# Designing a minibinder for protein adenylyltransferase MntA

Target sequence: MQDKIPTIAELRELSLRLLTKIPYLKMLVLFGSRATGNINANSDWDFAVLYDEEKYNLYIQNNPLAAFVIPGILGEIFKINSDKIDIVELNHCSKLIAHFVARDGKVLYEEPGDEFDKFQQRVLLSNTEIKKIEKTKLENIENFLQRWGV

Starting binder sequence: HGRRTRELRSMFERANYPSLSDLADEVMDEILRLYGELAVLEARGEDPARRRAIREDLRELSRILQEIKERMERYRQ

Computed backbone of the complex, before any changes:
């Protein structure tokens, strides 16, 4: 068991094995600090997954805990500590997370047909849209602190 | 502090979050959960040690949320 950190190229190669264990996977993207190069020894692995909804819904009928085992599957295949893996499901994530995955992510796996390009076109936000979302969130946080903060 | 409170502090300190906005949501959710538990215990007059522990956690979570807000404000500049 080596403490070696796999490279992006190694992750892409290993990602070819994922469909045997995650047959509903349309896309896998590395994002966060390990994708941008802001790595330290304690950085988590942030992966974003996009599922084929129809295949997923059929798959979970006999595999109801499917989403919960994804960190273990990635840890095994990538040879990284699964306790350090965070998964974002792009099918059900915030607009800001989707934007940052599309802007900064490194594609490790995608189905044929330019899945990452289609994702980017669908989710990338303008700077104006980002600022509006962030301003609204800041106002919400301030109101929350006024009501509930101590 | 309770386990979830310590976890949220660690996530903030280690930048272990997909976005500050999503971390803020998790902190706000925990604050509301603890107020729910505290309200029940106070209504019943039960478990003063737990009530004190909840209030300590609420103060720490409020500090975390304030720090998240301040960092978000700096990033907008």
């Amino acid at each position: 068991m080596q403490d070696k950190i796999p490279t992006i190229a190694e992750l892409r190669e290993l990602s070819l094995r994922l469909l045997t264990k995650i047959p509903y996977l349309k896309m896998l993207v590395l994002f966060g600090s390990r994708a941008t190069g802001n790595i330290n020894a304690n950085s988590d692995w942030d992966f974003a997954v996009l599922y084929d909804e129809e295949k997923y819904n059929l798959y979970i009928q006999n595999n109801p805990l499917a989403a919960f085992v994804i960190p273990g599957i990635l840890g095994e295949i990538f040879k990284i500590n699964s306790d350090k893996i965070d998964i974002v499901e792009l099918n059900h994530c915030s607009k800001l997370i989707a934007h940052f995955v599309a802007r900064d992510g490194k594609v490790l796996y995608e189905e044929p047909g330019d899945e990452f390009d289609k994702f980017q076109q669908r989710v990338l936000l303008s700077n104006t849209e980002i600022k509006k979302i962030e301003k609204t969130k800041l106002e919400n946080i301030e109101n929350f602190l006024q009501r509930w903060g101590v | 502090h309770g386990r979830r409170t310590r976890e949220l502090r660690s996530m903030f300190e280690r930048a272990n979050y997909p976005s500050l906005s999503d971390l803020a949501d998790e902190v706000m959710d925990e604050i509301l959960r603890l107020y729910g538990e505290l309200a029940v215990l106070e209504a019943r007059g039960e478990d003063p040690a737990r009530r004190r522990a909840i209030r300590e956690d609420l103060r720490e979570l409020s500090r975390i949320l304030q720090e998240i807000k301040e960092r978000m404000e700096r990033y907008r500049q």

All structures and binding effects described here are computed predictions, not measurements.

## Arg59 to Val and Gln66 to Gly

What happens when two side chains on the binder's third helix shrink?

Prediction: Expected affinity hardly changes, so the starting design remains the running best. Val59 keeps arginine's contact with target Val150, while Gly66 gives up most of glutamine's contact with target Leu145.

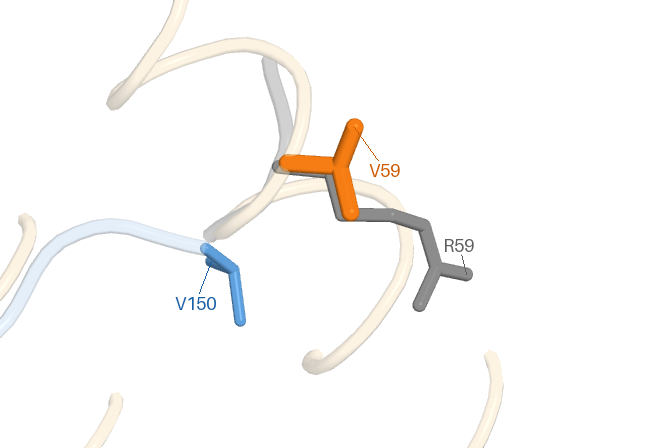
Arg59 to Val near target Val150, with the old side chain gray, the new one orange and the target blue. Throughout, dashed lines are the polar contacts of just the one model drawn; the text counts only contacts that most of the models share.

## Asp22 to Trp and Ile31 to Phe

How do two aromatic rings on the second helix fare?

Prediction: Modelled binding is similar, and neither is kept. Phe31 retains target Phe144 and adds Trp148, but Trp22 loses aspartate's hydrogen bond to target Ser94 and contact with Ile97. The effects may cancel.

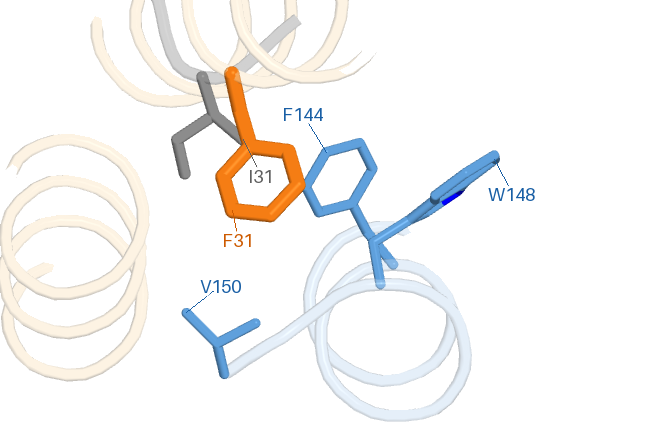
Ile31 to Phe beside target Phe144 and Trp148.

## Ala24 to Leu and Arg59 to Ile

What does a branched hydrophobic residue on each of these helices do?

Prediction: Computed affinity holds level, leaving the running best in place. Leu24 and Ile59 simply meet the same target partners as before, Ile141 and Val150 respectively.

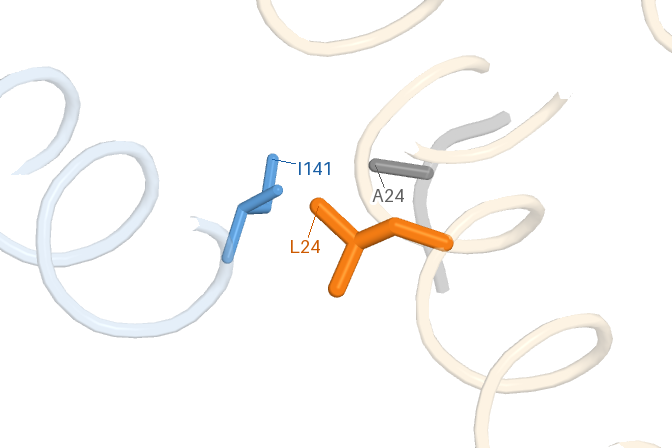
Ala24 to Leu beside target Ile141.

## Tyr35 to Ile and Leu65 to Val

What follows from smaller side chains at these second- and third-helix positions?

Prediction: The candidate is predicted to bind worse and is dropped. Ile35 touches target Phe144 and Trp148 but lacks tyrosine's hydrogen bond to the latter's backbone. Val65 keeps target Ile141 while losing Phe144 and Leu145, and the binder shifts.

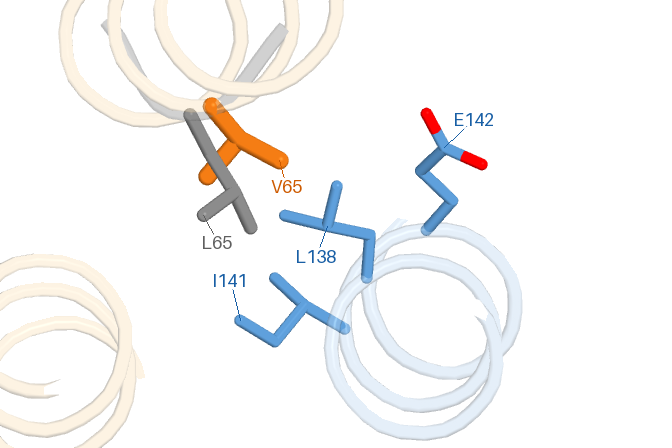
Leu65 to Val near target Ile141, with the old binder overlaid on the new pose.

## Asp22 to Val and Met72 to Glu

What if the second helix loses an acid and the third gains one?

Prediction: Predicted affinity decreases sharply, and both mutations are discarded. Val22 cannot hydrogen-bond to target Ser94. Glu72 loses methionine's contacts with target Lys137 and Ile141 and lies near Glu134, which probably repels it. Either mutation could be responsible.

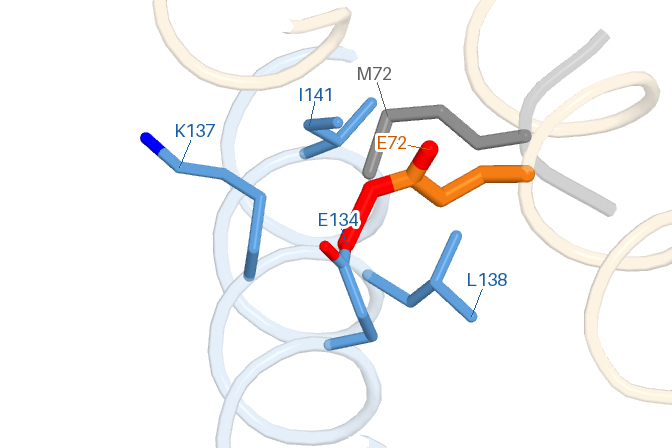
Met72 to Glu among target Glu134, Lys137, Leu138 and Ile141.

## Tyr35 to Ile

How does this mutation behave alone?

Prediction: It is expected to leave affinity about the same and is not kept. Ile35 still rests against target Trp148, without the hydrogen bond. The earlier pair's decline therefore probably involves Val65, alone or in combination.

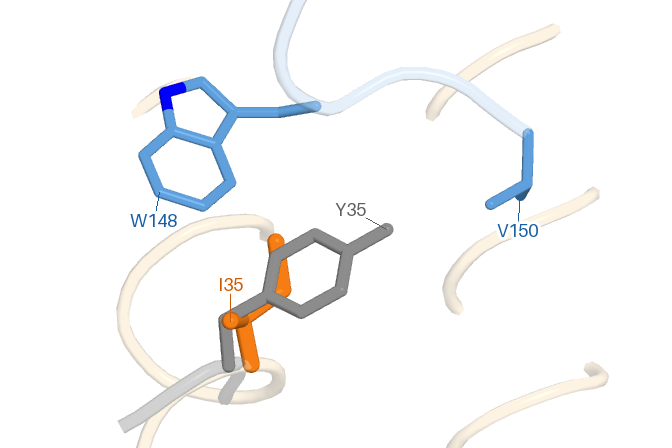
Tyr35 to Ile beside target Trp148 and Val150.

## Ser62 to Thr and Tyr75 to Glu

Do these third-helix mutations alter binding?

Prediction: Little change is predicted, and the running best stands. Thr62 preserves serine's hydrogen bond to the backbone of target Val150, and neither residue at binder position 75 steadily touches the target.

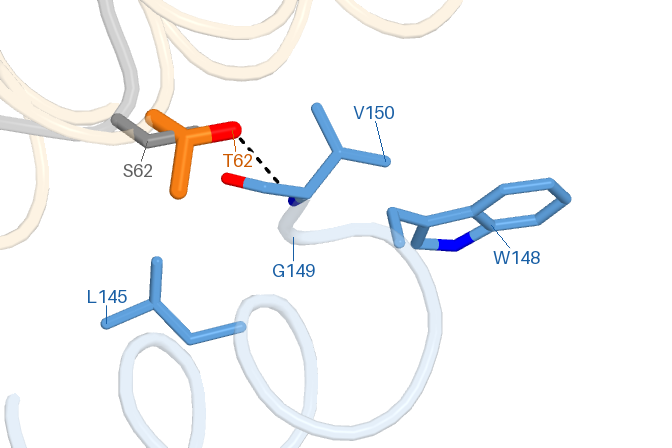
Ser62 to Thr near target Gly149 and Val150.

## Leu32 to Met and Tyr35 to Arg

How do two long, flexible side chains on the second helix fare?

Prediction: The pair is predicted to improve binding and becomes the running best. Met32 still lies against target Phe144 and Trp148, and Arg35, like tyrosine, touches Trp148 and hydrogen-bonds to its backbone. These contacts do not explain the gain, though farther away binder Tyr17 and Pro18 now reach target Phe100, and Tyr17 hydrogen-bonds to target Glu134.

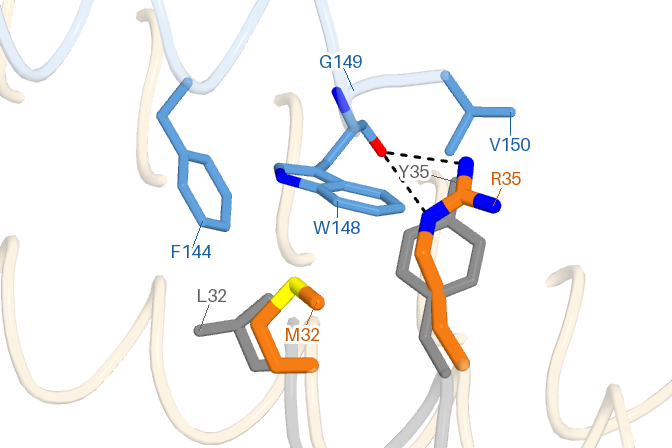
Leu32 to Met and Tyr35 to Arg beside target Phe144 and Trp148.

## Arg35 to Met and Ser62 to Tyr

What happens when position 35 loses its charge and position 62 gains a ring?

Prediction: The pair is expected to reduce affinity greatly and is dropped. The binder docks differently, with Met35 on target Ile141 and Phe144, and Tyr62 on target Glu142 and Leu145. The lost hydrogen bonds to the target backbone at Trp148 and Val150 may together have helped orient it.

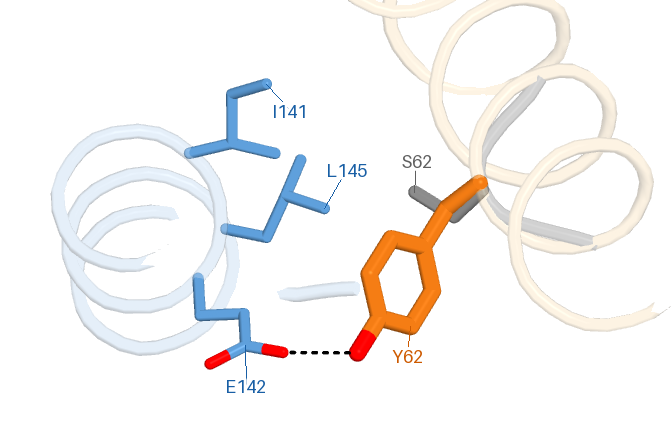
Ser62 to Tyr near target Glu142 and Leu145, with the old binder overlaid on the new pose.

## Met32 to Asp and Met72 to Ile

What comes of replacing these two interface methionines?

Prediction: Modelled affinity is much the same, so neither mutation is carried forward. Asp32 still touches target Phe144 and trades packing against Trp148 for a hydrogen bond, perhaps compensating. Ile72 keeps target Leu138 but loses Lys137.

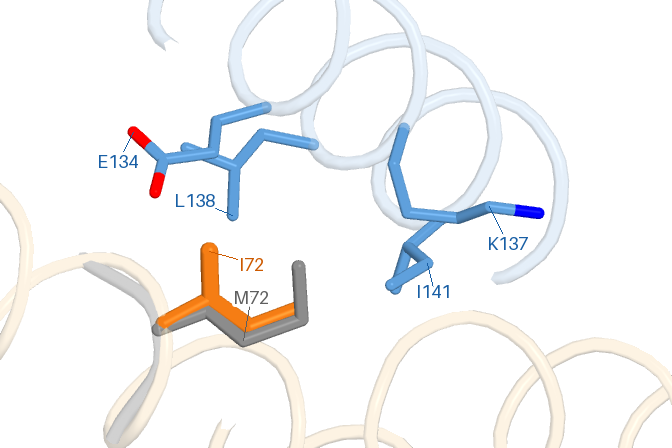
Met72 to Ile near target Lys137 and Leu138.

## Ser62 to His

How does histidine fare opposite the end of the target chain?

Prediction: The candidate is predicted to bind about as well and is set aside. The backbone hydrogen bond moves from target Val150 to Trp148, while binder Arg35 loses its own bond there, suggesting an even exchange.

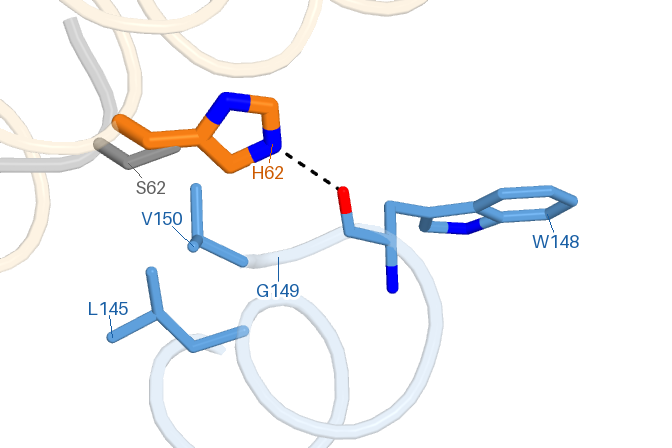
Ser62 to His beside target Trp148, Gly149 and Val150.

## Met32 to Leu

What does restoring the original leucine do?

Prediction: Computed affinity barely moves, and Met32 stays. Both side chains cover target Phe144 and Trp148, which points to Arg35 as the likelier source of the earlier gain.

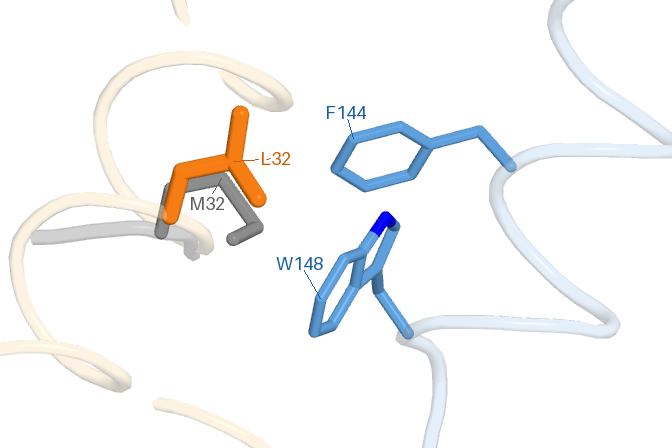
Met32 to Leu against target Phe144 and Trp148.

## Ser19 to Ala and Met32 to Leu

What if that reversal comes with alanine early in the second helix?

Prediction: No real change in binding is expected, and the running best holds. Ser19 only grazes target Ile97, Ala19 has no lasting contact, and Leu32 keeps methionine's partners.

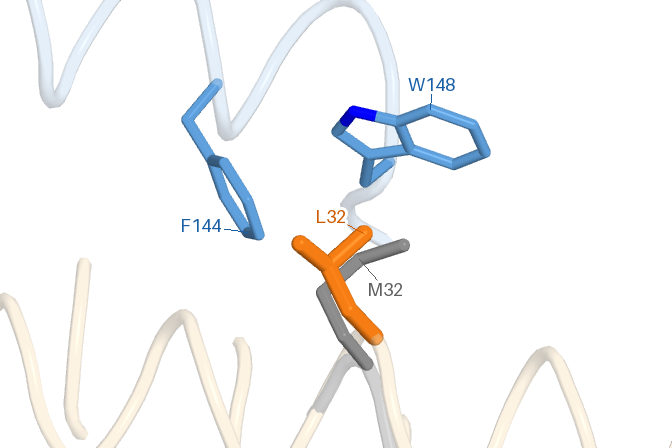
Met32 to Leu with target Phe144 and Trp148.

## Ser21 to Tyr and Met32 to Ile

How do a ring and a branched side chain on the second helix affect binding?

Prediction: They are predicted to impair binding and are discarded. Tyr21 extends serine's contact with target Lys137 to Leu96 and Glu134, while Ile32 retains target Phe144 and Trp148. Those contacts leave the decline unexplained, although binder Lys69 loses its salt bridge to target Glu142, and binder Arg14 nears the similarly charged target Lys84.

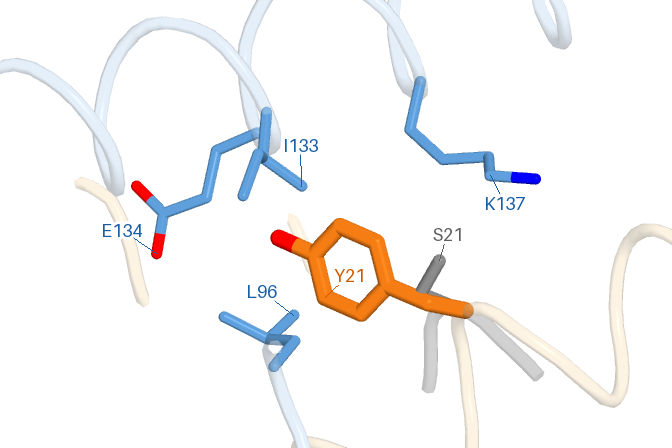
Ser21 to Tyr among target Leu96, Glu134 and Lys137.

## Lys69 to His

What does replacing this third-helix lysine do?

Prediction: Expected affinity stays level, and Lys69 is retained. His69 keeps contact with target Leu138 and Ile141 but forms no salt bridge to Glu142, so that bridge appears dispensable.

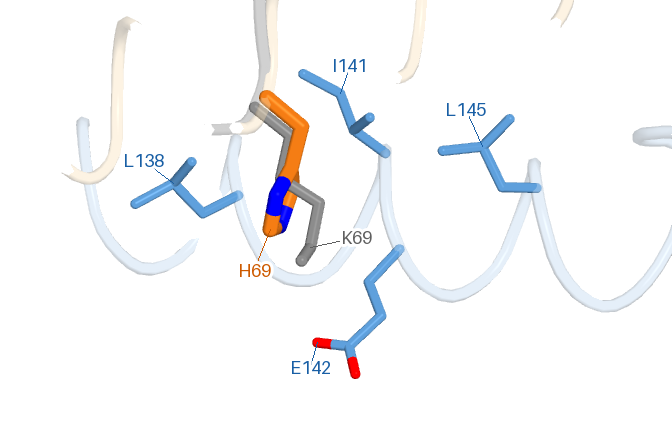
Lys69 to His near target Leu138, Ile141 and Glu142.

## Ser19 to Lys and Ser21 to Phe

What happens when two second-helix serines give way to a charge and a ring?

Prediction: Predicted affinity increases, making this the running best. Where serine only brushes target Ile97, Lys19 forms salt bridges with Asp46 and Asp86 on the target's strands. Phe21 spreads beyond target Lys137 onto Leu96, Ile133 and Glu134. Charge pairing and buried surface could both help, but neither mutation is tested alone.

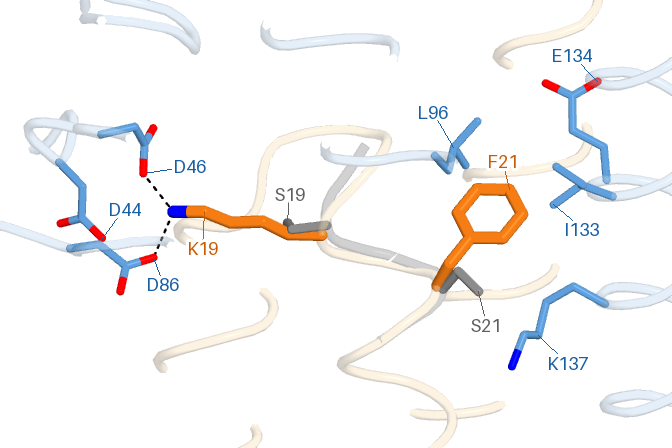
Ser19 to Lys and Ser21 to Phe with target Asp46, Asp86, Leu96 and Lys137.

## Met72 to Ile

How does this third-helix mutation fare by itself?

Prediction: The candidate is predicted to bind slightly better and becomes the running best. Ile72 holds target Leu138 while giving up Lys137 and Ile141, so the contacts do not account for the small gain.

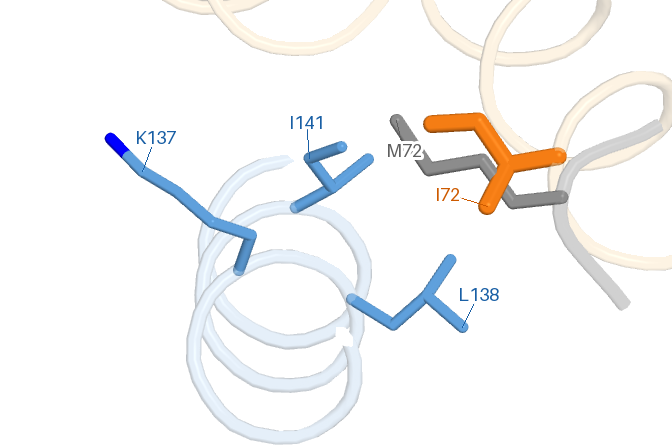
Met72 to Ile beside target Lys137, Leu138 and Ile141.

## Gly2 to Ser and Ser62 to Lys

What do serine in the binder's opening loop and lysine on its third helix change?

Prediction: Modelled binding is essentially unchanged, and neither is kept. Position 2 has no steady target contact either way. Lys62 still touches target Gly149, with the backbone hydrogen bond moving from Val150 to Trp148.

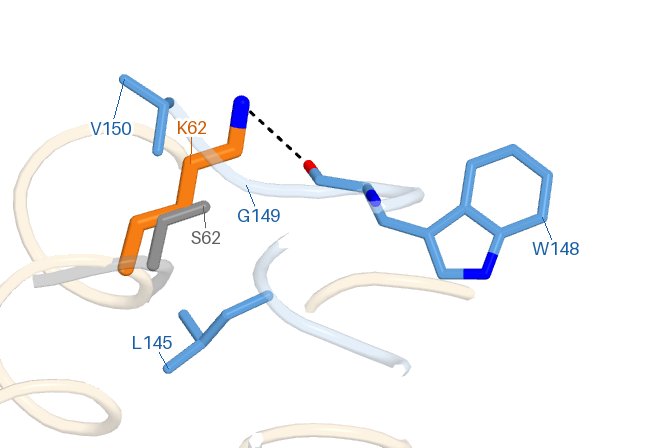
Ser62 to Lys near target Trp148, Gly149 and Val150.

## The overall best design

The best design carries Ser19 to Lys, Ser21 to Phe, Leu32 to Met, Tyr35 to Arg and Met72 to Ile. It is predicted to bind far better than the start, with a confidently modelled interface.

Final binder sequence: HGRRTRELRSMFERANYPKLFDLADEVMDEIMRLRGELAVLEARGEDPARRRAIREDLRELSRILQEIKERIERYRQ

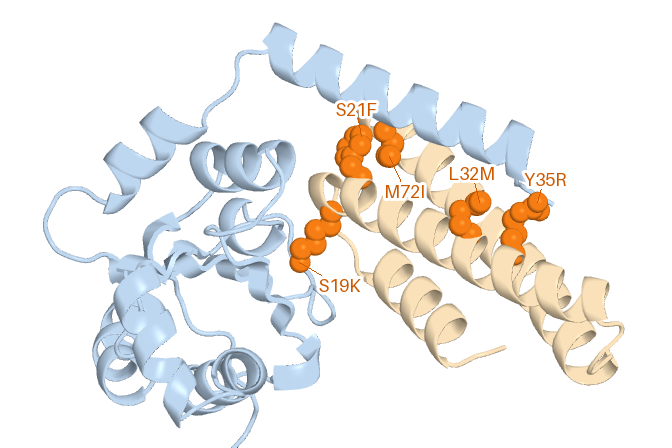
The final complex, with the target pale blue, the binder pale orange and mutated side chains as orange spheres.

## What this target wants from a binder

The predictions favor a largely hydrophobic face along the target helix bearing Leu138, Ile141, Phe144, Leu145 and Trp148, supplied by binder Ala24, Met28, Ile31, Met32, Leu65 and Ile72. At one end, they favor binder Arg35 against target Trp148, while position 62 tolerates serine, threonine, histidine or lysine, each hydrogen-bonding to the target backbone. At the other, they favor binder Lys19 facing target Asp46 and Asp86, together with binder Phe21 against target Leu96 and Lys137.

The combinations to avoid, each predicted to weaken binding, are Val22 with Glu72, Met35 with Tyr62, Ile35 with Val65, and Tyr21 with Ile32. Although these come in pairs, they suggest keeping leucine's reach at position 65 and keeping negative charge away from target Glu134.